# Mutating a nanobody against a MutS-like domain

The target is the DNA mismatch repair protein MutS-like N-terminal domain-containing protein from Phycisphaerales bacterium.

Target sequence: MSNQVESVVDRLEALKREQGGAVLLFRLGDFYESFGTDALVVSQVCHVGRCSRPRVGWLAGIPYHRLDESVRRLQQAGYRVAVCQQETNEAGERVERWKSY

Starting nanobody, numbered sequentially along the chain: EVQLVESGGGLVQPGGSLRLSCAASGRIDSSYNMAWFRQAPGQEREFVAGINGVIDRTLYADSVRGRFTNSRDNSKNTLYLQMNSLRAEDTAVYYCAADEGLPLTDSELRSNYDYWGQGTLVTVSS

Backbone model:
């Protein structure tokens, strides 16, 4: 176990609570990924495919270049959105940042 | 008991191709993160490509993006690395690694792995 001590469901629920119930998007490679009920919302509202994964339930990804459009669609449907991605700080270090929309 | 066994290394000319295999056994399954790392002489081990077991997608190091393809055959529990357009700087010992973590960021996928293979040598030379 290298970087997780709790179930993925528990971790995702905690993160969602920390972000005020927003739809969560995680930058993983070339996609912004959503999980569980967020994935169902993203799939329907943003017109992206969804699939089932053993440890997270539903999964739906937004191609990275479509983020702005997808956030607008989610906001128009009444959802708040929070995005987690890595940024380089002023010291040149890669850090995780949450951005609310 | 968990084992990772790499194969497919060898000597190849610049511009050539090789396909590495990593056979996994024991309790490693399709939900594990699996990755290739490499280490050139005098250098630190570096991430090459990895499959995030949570989302079943591959992250590539920038230096190999577009040239290497990482894939997994779950029926054989084997991870593959197809290496095309090889360059001298790709010369290294390539290691297969696996982990049961739940990476929700690219940094987490690049980080500490619990299980490691013995490595297979790739030499790219005229």
């Amino acid at each position: 176990m290298s970087n997780q001590v709790e179930s993925v469901v528990d971790r995702l629920e905690a993160l969602k609570r920390e972000q005020g119930g927003a739809v969560l998007l995680f930058r993983l490679g070339d996609f912004y990924e959503s999980f569980g009920t967020d994935a169902l919302v993203v799939s329907q509202v943003c017109h992206v495919g969804r699939c089932s994964r053993p440890r997270v339930g539903w999964l739906a990804g937004i191609p990275y270049h479509r983020l702005d459009e997808s956030v607008r669609r989610l906001q128009q449907a009444g959802y708040r959105v929070a995005v987690c991605q890595q940024e380089t700080n002023e010291a040149g270090e890669r850090v995780e940042r949450w951005k609310s929309y | 008991e968990v084992q990772l066994v790499e194969s497919g290394g060898g000597l190849v000319q610049p511009g050539g191709s090789l396909r590495l295999s990593c056979a996994a056994s024991g309790r490693i399954d399709s939900s594990y993160n699996m990755a290739w790392f490499r280490q050139a002489p005098g250098q630190e081990r570096e991430f090459v490509a990895g499959i995030n077991g949570v989302i079943d997608r591959t992250l590539y190091a920038d230096s190999v993006r577009g040239r290497f393809t990482n894939s997994r055959d779950n029926s054989k529990n084997t991870l593959y690395l197809q290496m095309n357009s090889l360059r001298a700087e790709d010369t290294a010992v390539y290691y297969c690694a696996a982990d049961e973590g739940l990476p929700l960021t690219d940094s987490e996928l690049r980080s500490n792995y619990d299980y490691w293979g013995q490595g297979t040598l790739v030499t790219v030379s005229s």

All structures and binding effects here are computed predictions rather than laboratory measurements.

## Step 1: Asp99→Glu and Leu102→Asp

In the binder's CDR3 loop, Asp99 has no steady target contact, while Leu102 rests against the target's Val8 and Arg55 and makes a backbone hydrogen bond to Arg11. Do these mutations strengthen the binder's hold?

Result: No, predicted binding gets weaker, and the starting design stays. No reliable pose emerges. A charge beside the target's nonpolar Val8 may be costly, but either mutation could be responsible.

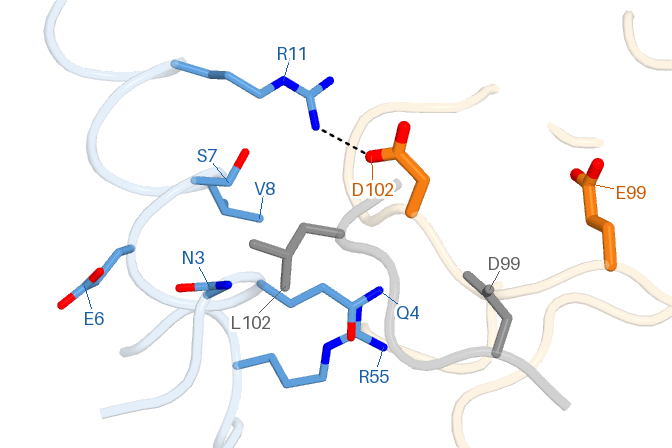
Leu102→Asp and Asp99→Glu near the target's Val8, Arg11 and Arg55, with old side chains gray, new ones orange and target residues blue. Only one of the repeated predictions is pictured each time, with dashes for its possible hydrogen bonds; only those that persist from model to model count as bonds in the text.

## Step 2: Leu102→Ser and Ser107→His

The binder's Leu102 again changes, alongside CDR3's Ser107, which hydrogen-bonds to the target's Gln86. How does the pair affect the bound state?

Result: The modelled bound state is stabilised, making this the best design so far. Ser102 keeps the contacts with the target's Val8 and Arg11 and hydrogen-bonds to Arg55, as the binder's Gly101 backbone now does. His107 only grazes the target's Gln86. The added bonds plausibly help, though neither mutation is tested alone.

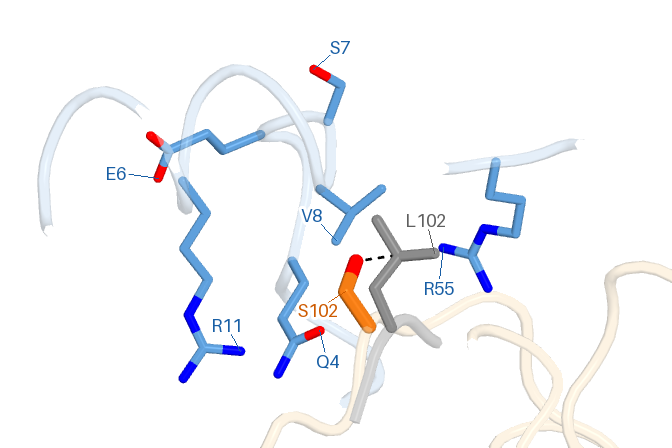
Leu102→Ser beside the target's Val8, Arg11 and Arg55.

## Step 3: Asn52→Gln

The binder's Asn52, in CDR2, just brushes the target's Leu28. Is the glutamine variant worse at binding than the best design so far?

Result: Yes, it is predicted to be far worse and is discarded. It finds no dependable pose. So slight a contact cannot explain this; perhaps the shorter amide supports the loop's shape.

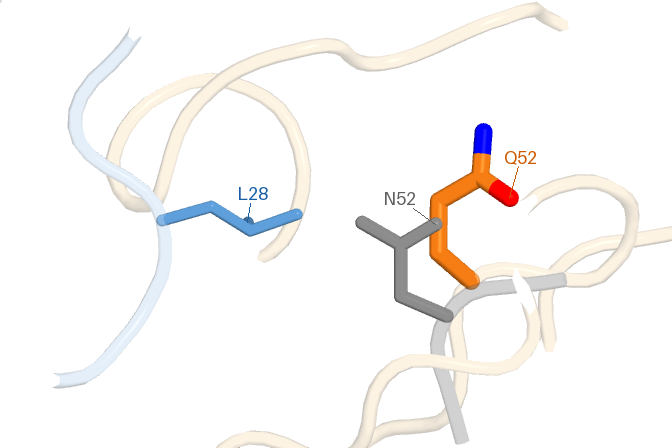
Asn52→Gln near the target's Leu28.

## Step 4: Ser102→Glu and Asn112→Tyr

The binder's Ser102 touches the target's Val8, Arg11 and Arg55, while CDR3's Asn112 has no lasting contact. Does this pair tighten binding?

Result: No, computed binding weakens sharply, with no convincing pose, and the pair is dropped. Both acids tried at binder position 102 fare poorly despite the nearby target arginines, but each comes with another mutation.

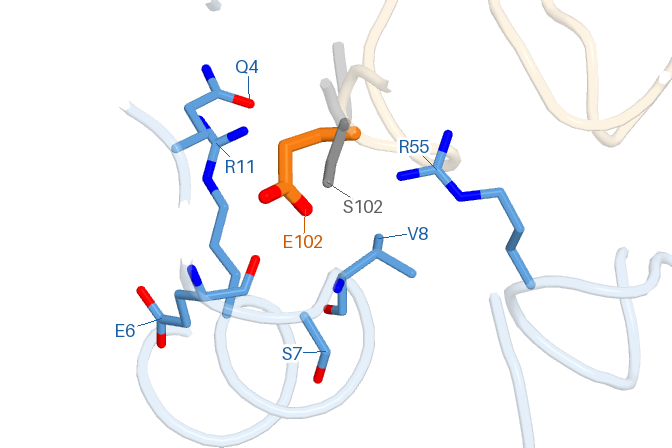
Ser102→Glu, laid onto the earlier design's pose, near the target's Val8, Arg11 and Arg55.

## Step 5: Glu100→Gln and Glu108→Ile

In CDR3, Glu100 makes a backbone hydrogen bond to the target's Arg55. The binder's Glu108 forms a salt bridge with the target's Arg11 but also lies near the like-charged Glu96. What happens to the bound state?

Result: It is predicted to be greatly destabilised, so both glutamates stay. The pose becomes uncertain. Removing two negative charges and a salt bridge probably suits this arginine-rich surface poorly.

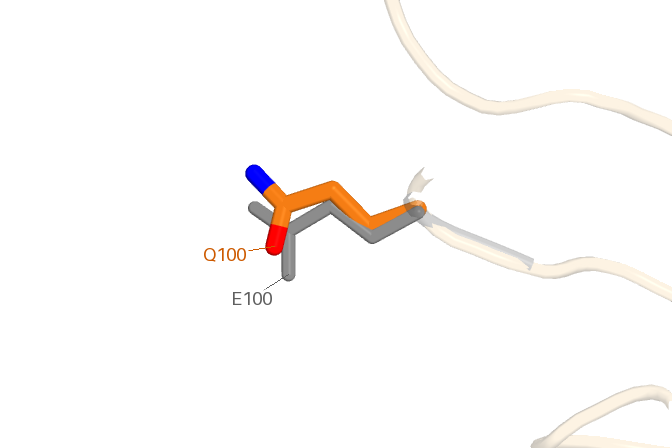
Glu100→Gln, laid onto the earlier design's pose, with no target residue close enough to draw.

## Step 6: Asn33→His

The binder's Asn33, in CDR1, makes no consistent contact with the target. Does the histidine variant bind worse?

Result: Yes, far worse in the prediction, and it is rejected. No trustworthy pose appears. The contacts offer no explanation, though a ring might crowd neighbouring loops.

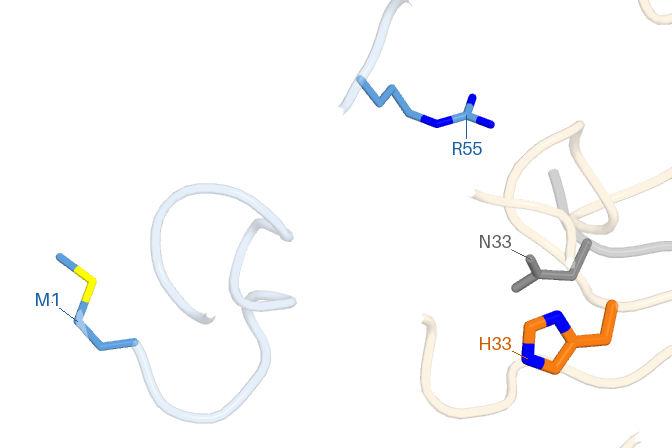
Asn33→His near the target's Met1 and Arg55.

## Step 7: Ile55→Leu

CDR2's Ile55 nestles against the target's Leu28, Phe35 and Leu59, and its backbone hydrogen-bonds to Arg53. Does leucine strengthen the grip?

Result: No, predicted binding weakens, so isoleucine stays. Leucine reaches the same nonpolar residues, but the bond to the target's Arg53 disappears, as does the binder's Gly101 bond to the target's Arg55. Different branching may shift how the loops sit.

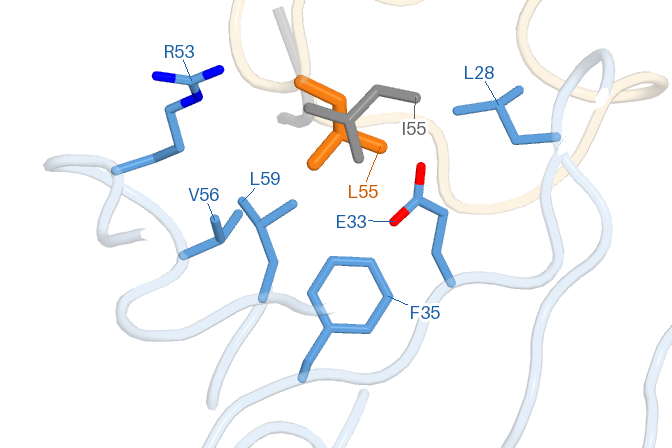
Ile55→Leu among the target's Leu28, Phe35, Arg53 and Leu59.

## Step 8: Gly101→Lys

CDR3's Gly101 hydrogen-bonds through its backbone to the target's Arg55. How does lysine affect the bound state?

Result: The computed bound state is stabilised, and this becomes the best design so far. Lys101 keeps the backbone bond, and the binder's Ser31 gains a hydrogen bond to the same arginine. The binder's Gly53 and Val54 replace Ile55 in backbone bonding to the target's Arg53. Lysine forms no salt bridge, so the benefit may come from stiffening the loop.

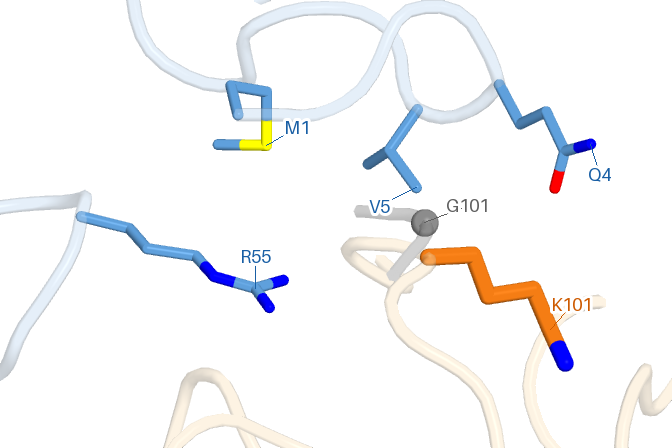
Gly101→Lys near the target's Gln4, Val5 and Arg55.

## Step 9: Ser102→Phe

The binder's Ser102 touches the target's Val8 and hydrogen-bonds to Arg11 and Arg55. Is the phenylalanine variant a poorer binder?

Result: Yes, it is predicted to be worse, and serine stays. The ring adds packing against the target's Leu12, Phe35 and Val56, but Arg55 loses hydrogen bonds from binder positions 102 and 31. Those bonds seem worth more than the extra nonpolar contact.

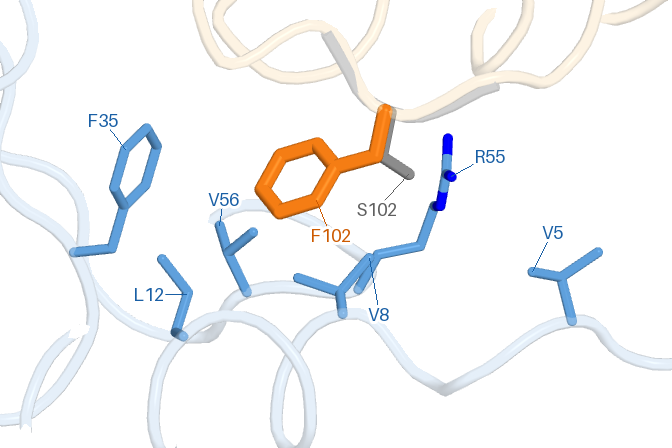
Ser102→Phe among the target's Val8, Leu12, Phe35, Arg55 and Val56.

## Step 10: His107→Gln

The binder's His107 makes only glancing contact with the target's Gln86. Does glutamine improve the hold?

Result: No, predicted binding stays roughly where it was, and histidine is retained. Glutamine merely skims the target's Gln86 and Arg94, suggesting that neither side chain contributes much.

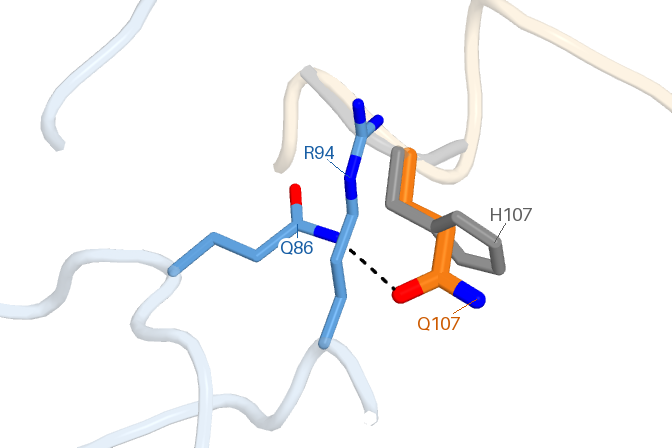
His107→Gln beside the target's Gln86 and Arg94.

## Step 11: Asn52→Gln

The binder's Asn52 still lightly touches the target's Leu28. With Lys101 now in the binder, what does glutamine do to the bound state?

Result: The modelled bound state is severely destabilised, again without a reliable pose, and the mutation is discarded. The repeat suggests that this position cannot readily accept the extra length.

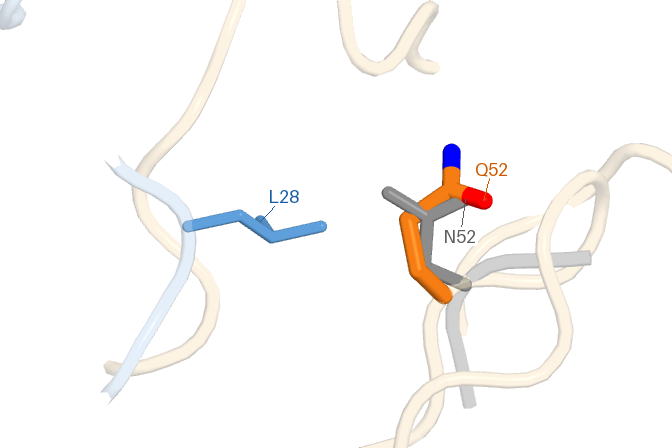
Asn52→Gln beside the target's Leu28.

## Step 12: Ser102→Phe and Pro103→Ala

The binder's Ser102 contacts the target's Val8, Arg11 and Arg55, while its CDR3 neighbour Pro103 grazes the target's Leu28. Is this variant worse at binding?

Result: Yes, it is computed to be far worse and is dropped. Phe102 meets the target's Val8, Arg11 and Val56 without bonding to Arg55, and Ala103 still grazes Leu28. The loss exceeds that of phenylalanine alone, suggesting that proline braces the loop.

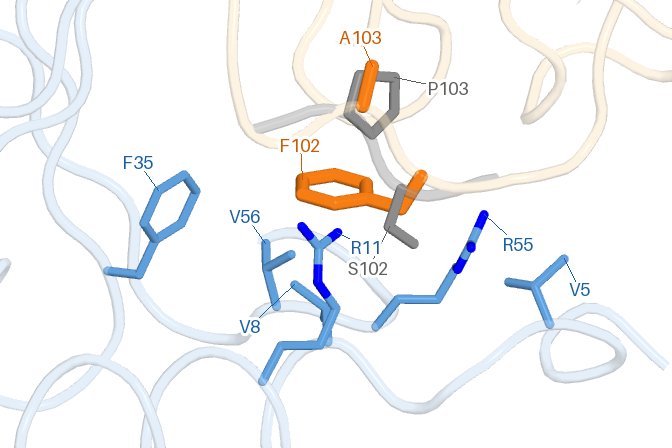
Ser102→Phe and Pro103→Ala near the target's Val8, Arg11, Arg55 and Val56.

## Step 13: Ile55→Leu

The binder's Ile55 now lies against the target's Leu28, Glu33, Phe35 and Leu59. Does leucine strengthen binding in this setting?

Result: No, predicted binding falls steeply, no credible pose remains, and isoleucine stays. The two side chains are equal in size, so shape probably matters here.

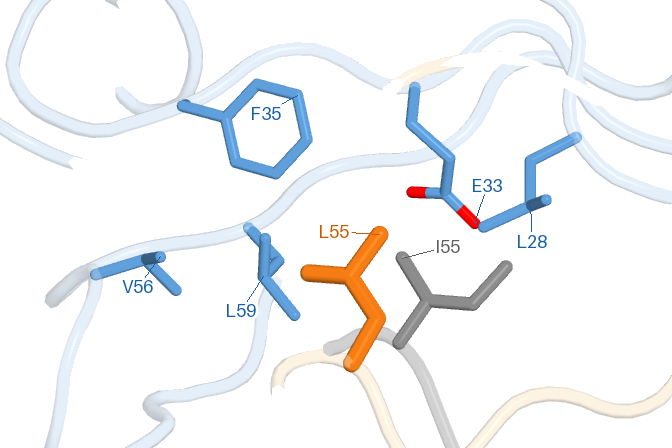
Ile55→Leu near the target's Leu28, Glu33, Phe35 and Leu59.

## Step 14: Ser102→Phe and Ser111→Lys

The binder's Ser102 sits by the target's Val8, Arg11 and Arg55, whereas CDR3's Ser111 has no stable contact. How does the bound state respond?

Result: It is predicted to be destabilised, and neither mutation is kept. Phe102 packs against the target's Val8, Phe35, Arg55 and Val56, but the side-chain hydrogen bonds to Arg55 from binder positions 31 and 102 vanish. Lys111 finds no steady partner, so the outcome likely reflects phenylalanine, as in step 9.

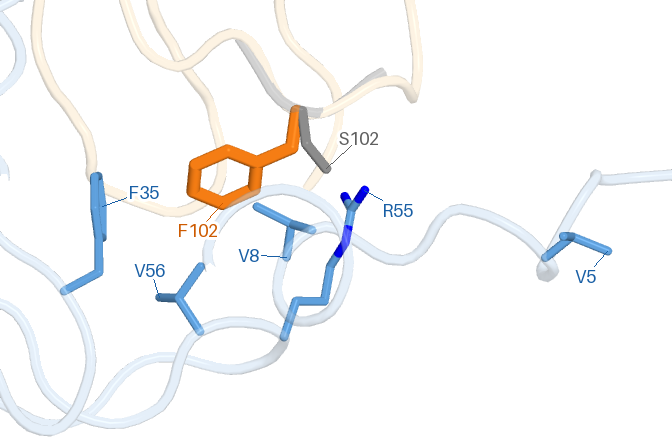
Ser102→Phe among the target's Val8, Phe35, Arg55 and Val56.

## Step 15: Asp99→Thr and Ser102→Phe

The binder's Asp99 has no persistent target contact, while Ser102 engages the target's Val8, Arg11 and Arg55. Does this variant bind worse?

Result: Yes, predicted binding is far worse, with no settled pose, and the pair is rejected. Phenylalanine alone keeps a pose, so the binder's Asp99 may help organise CDR3, which would also fit step 1.

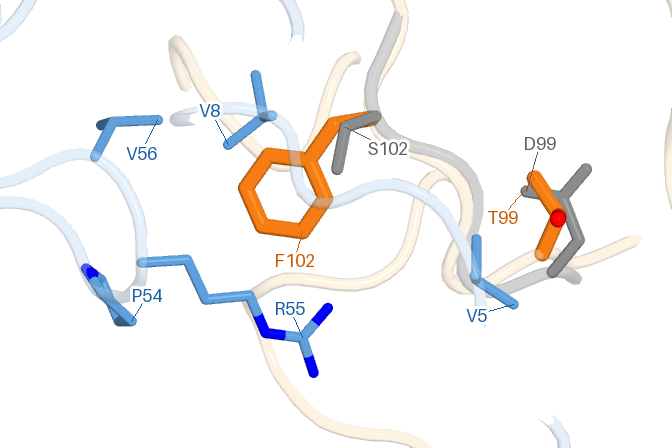
Ser102→Phe and Asp99→Thr near the target's Val8, Arg55 and Val56.

## Step 16: Ile55→Phe

The binder's Ile55 occupies the patch formed by the target's Leu28, Glu33, Phe35 and Leu59. Does an aromatic ring hold more firmly?

Result: No, computed binding weakens, and isoleucine stays. The ring leaves the target's Glu33 and Phe35 and reaches Val8, Leu12 and Phe26. Neighbouring contacts rearrange, and the binder's Ser102 loses its bond to the target's Arg55. The extra bulk appears to displace the loops.

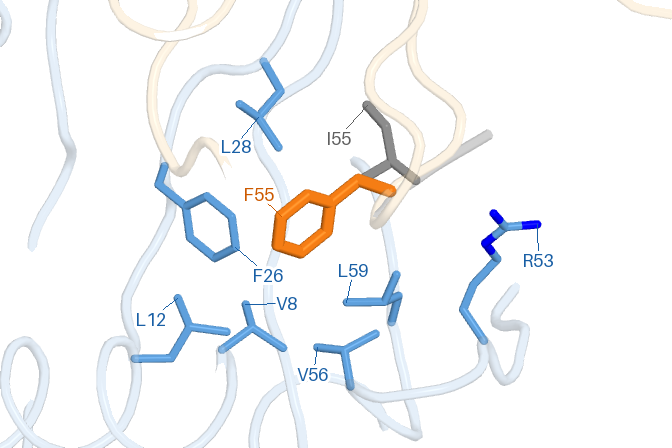
Ile55→Phe among the target's Val8, Leu12, Phe26, Leu28 and Leu59.

## What this target wants from a binder

The best design overall comes from step 8 and carries Gly101→Lys, Leu102→Ser and Ser107→His. It is predicted to bind far better than the start, with moderate confidence in the modelled interface.

Final sequence: EVQLVESGGGLVQPGGSLRLSCAASGRIDSSYNMAWFRQAPGQEREFVAGINGVIDRTLYADSVRGRFTNSRDNSKNTLYLQMNSLRAEDTAVYYCAADEKSPLTDHELRSNYDYWGQGTLVTVSS

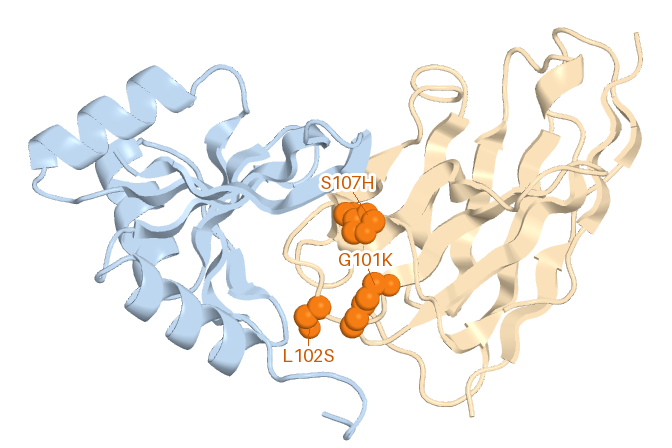
The final complex, with the target pale blue, the binder pale orange and the side chains that differ from the start as orange spheres.

The predictions favor an aliphatic core. The binder's Ile55, preferred to leucine or phenylalanine, covers the target's Leu28, Phe35 and Leu59. The binder's Leu104, never mutated, covers the target's Val8, Leu12, Phe26 and Phe35.

Around that core, they favor hydrogen bonds to the target's arginines. Arg55 is held by the binder's Ser31, a small polar Ser102 and the backbones of Glu100 and Lys101, while Arg53 bonds to CDR1 and CDR2 backbones. Salt bridges join the binder's Glu108, Arg57 and Arg65 to the target's Arg11, Glu33 and Asp30, respectively. Binder position 107 accepts histidine or glutamine about equally.

The predictions argue against a bulky ring at binder position 102, against removing Glu100 and Glu108 together and, less certainly, against an acid at 102. They also favor keeping the binder's Asn33 and Asn52, and probably Asp99 and Pro103, which make little target contact but may hold the loops in shape.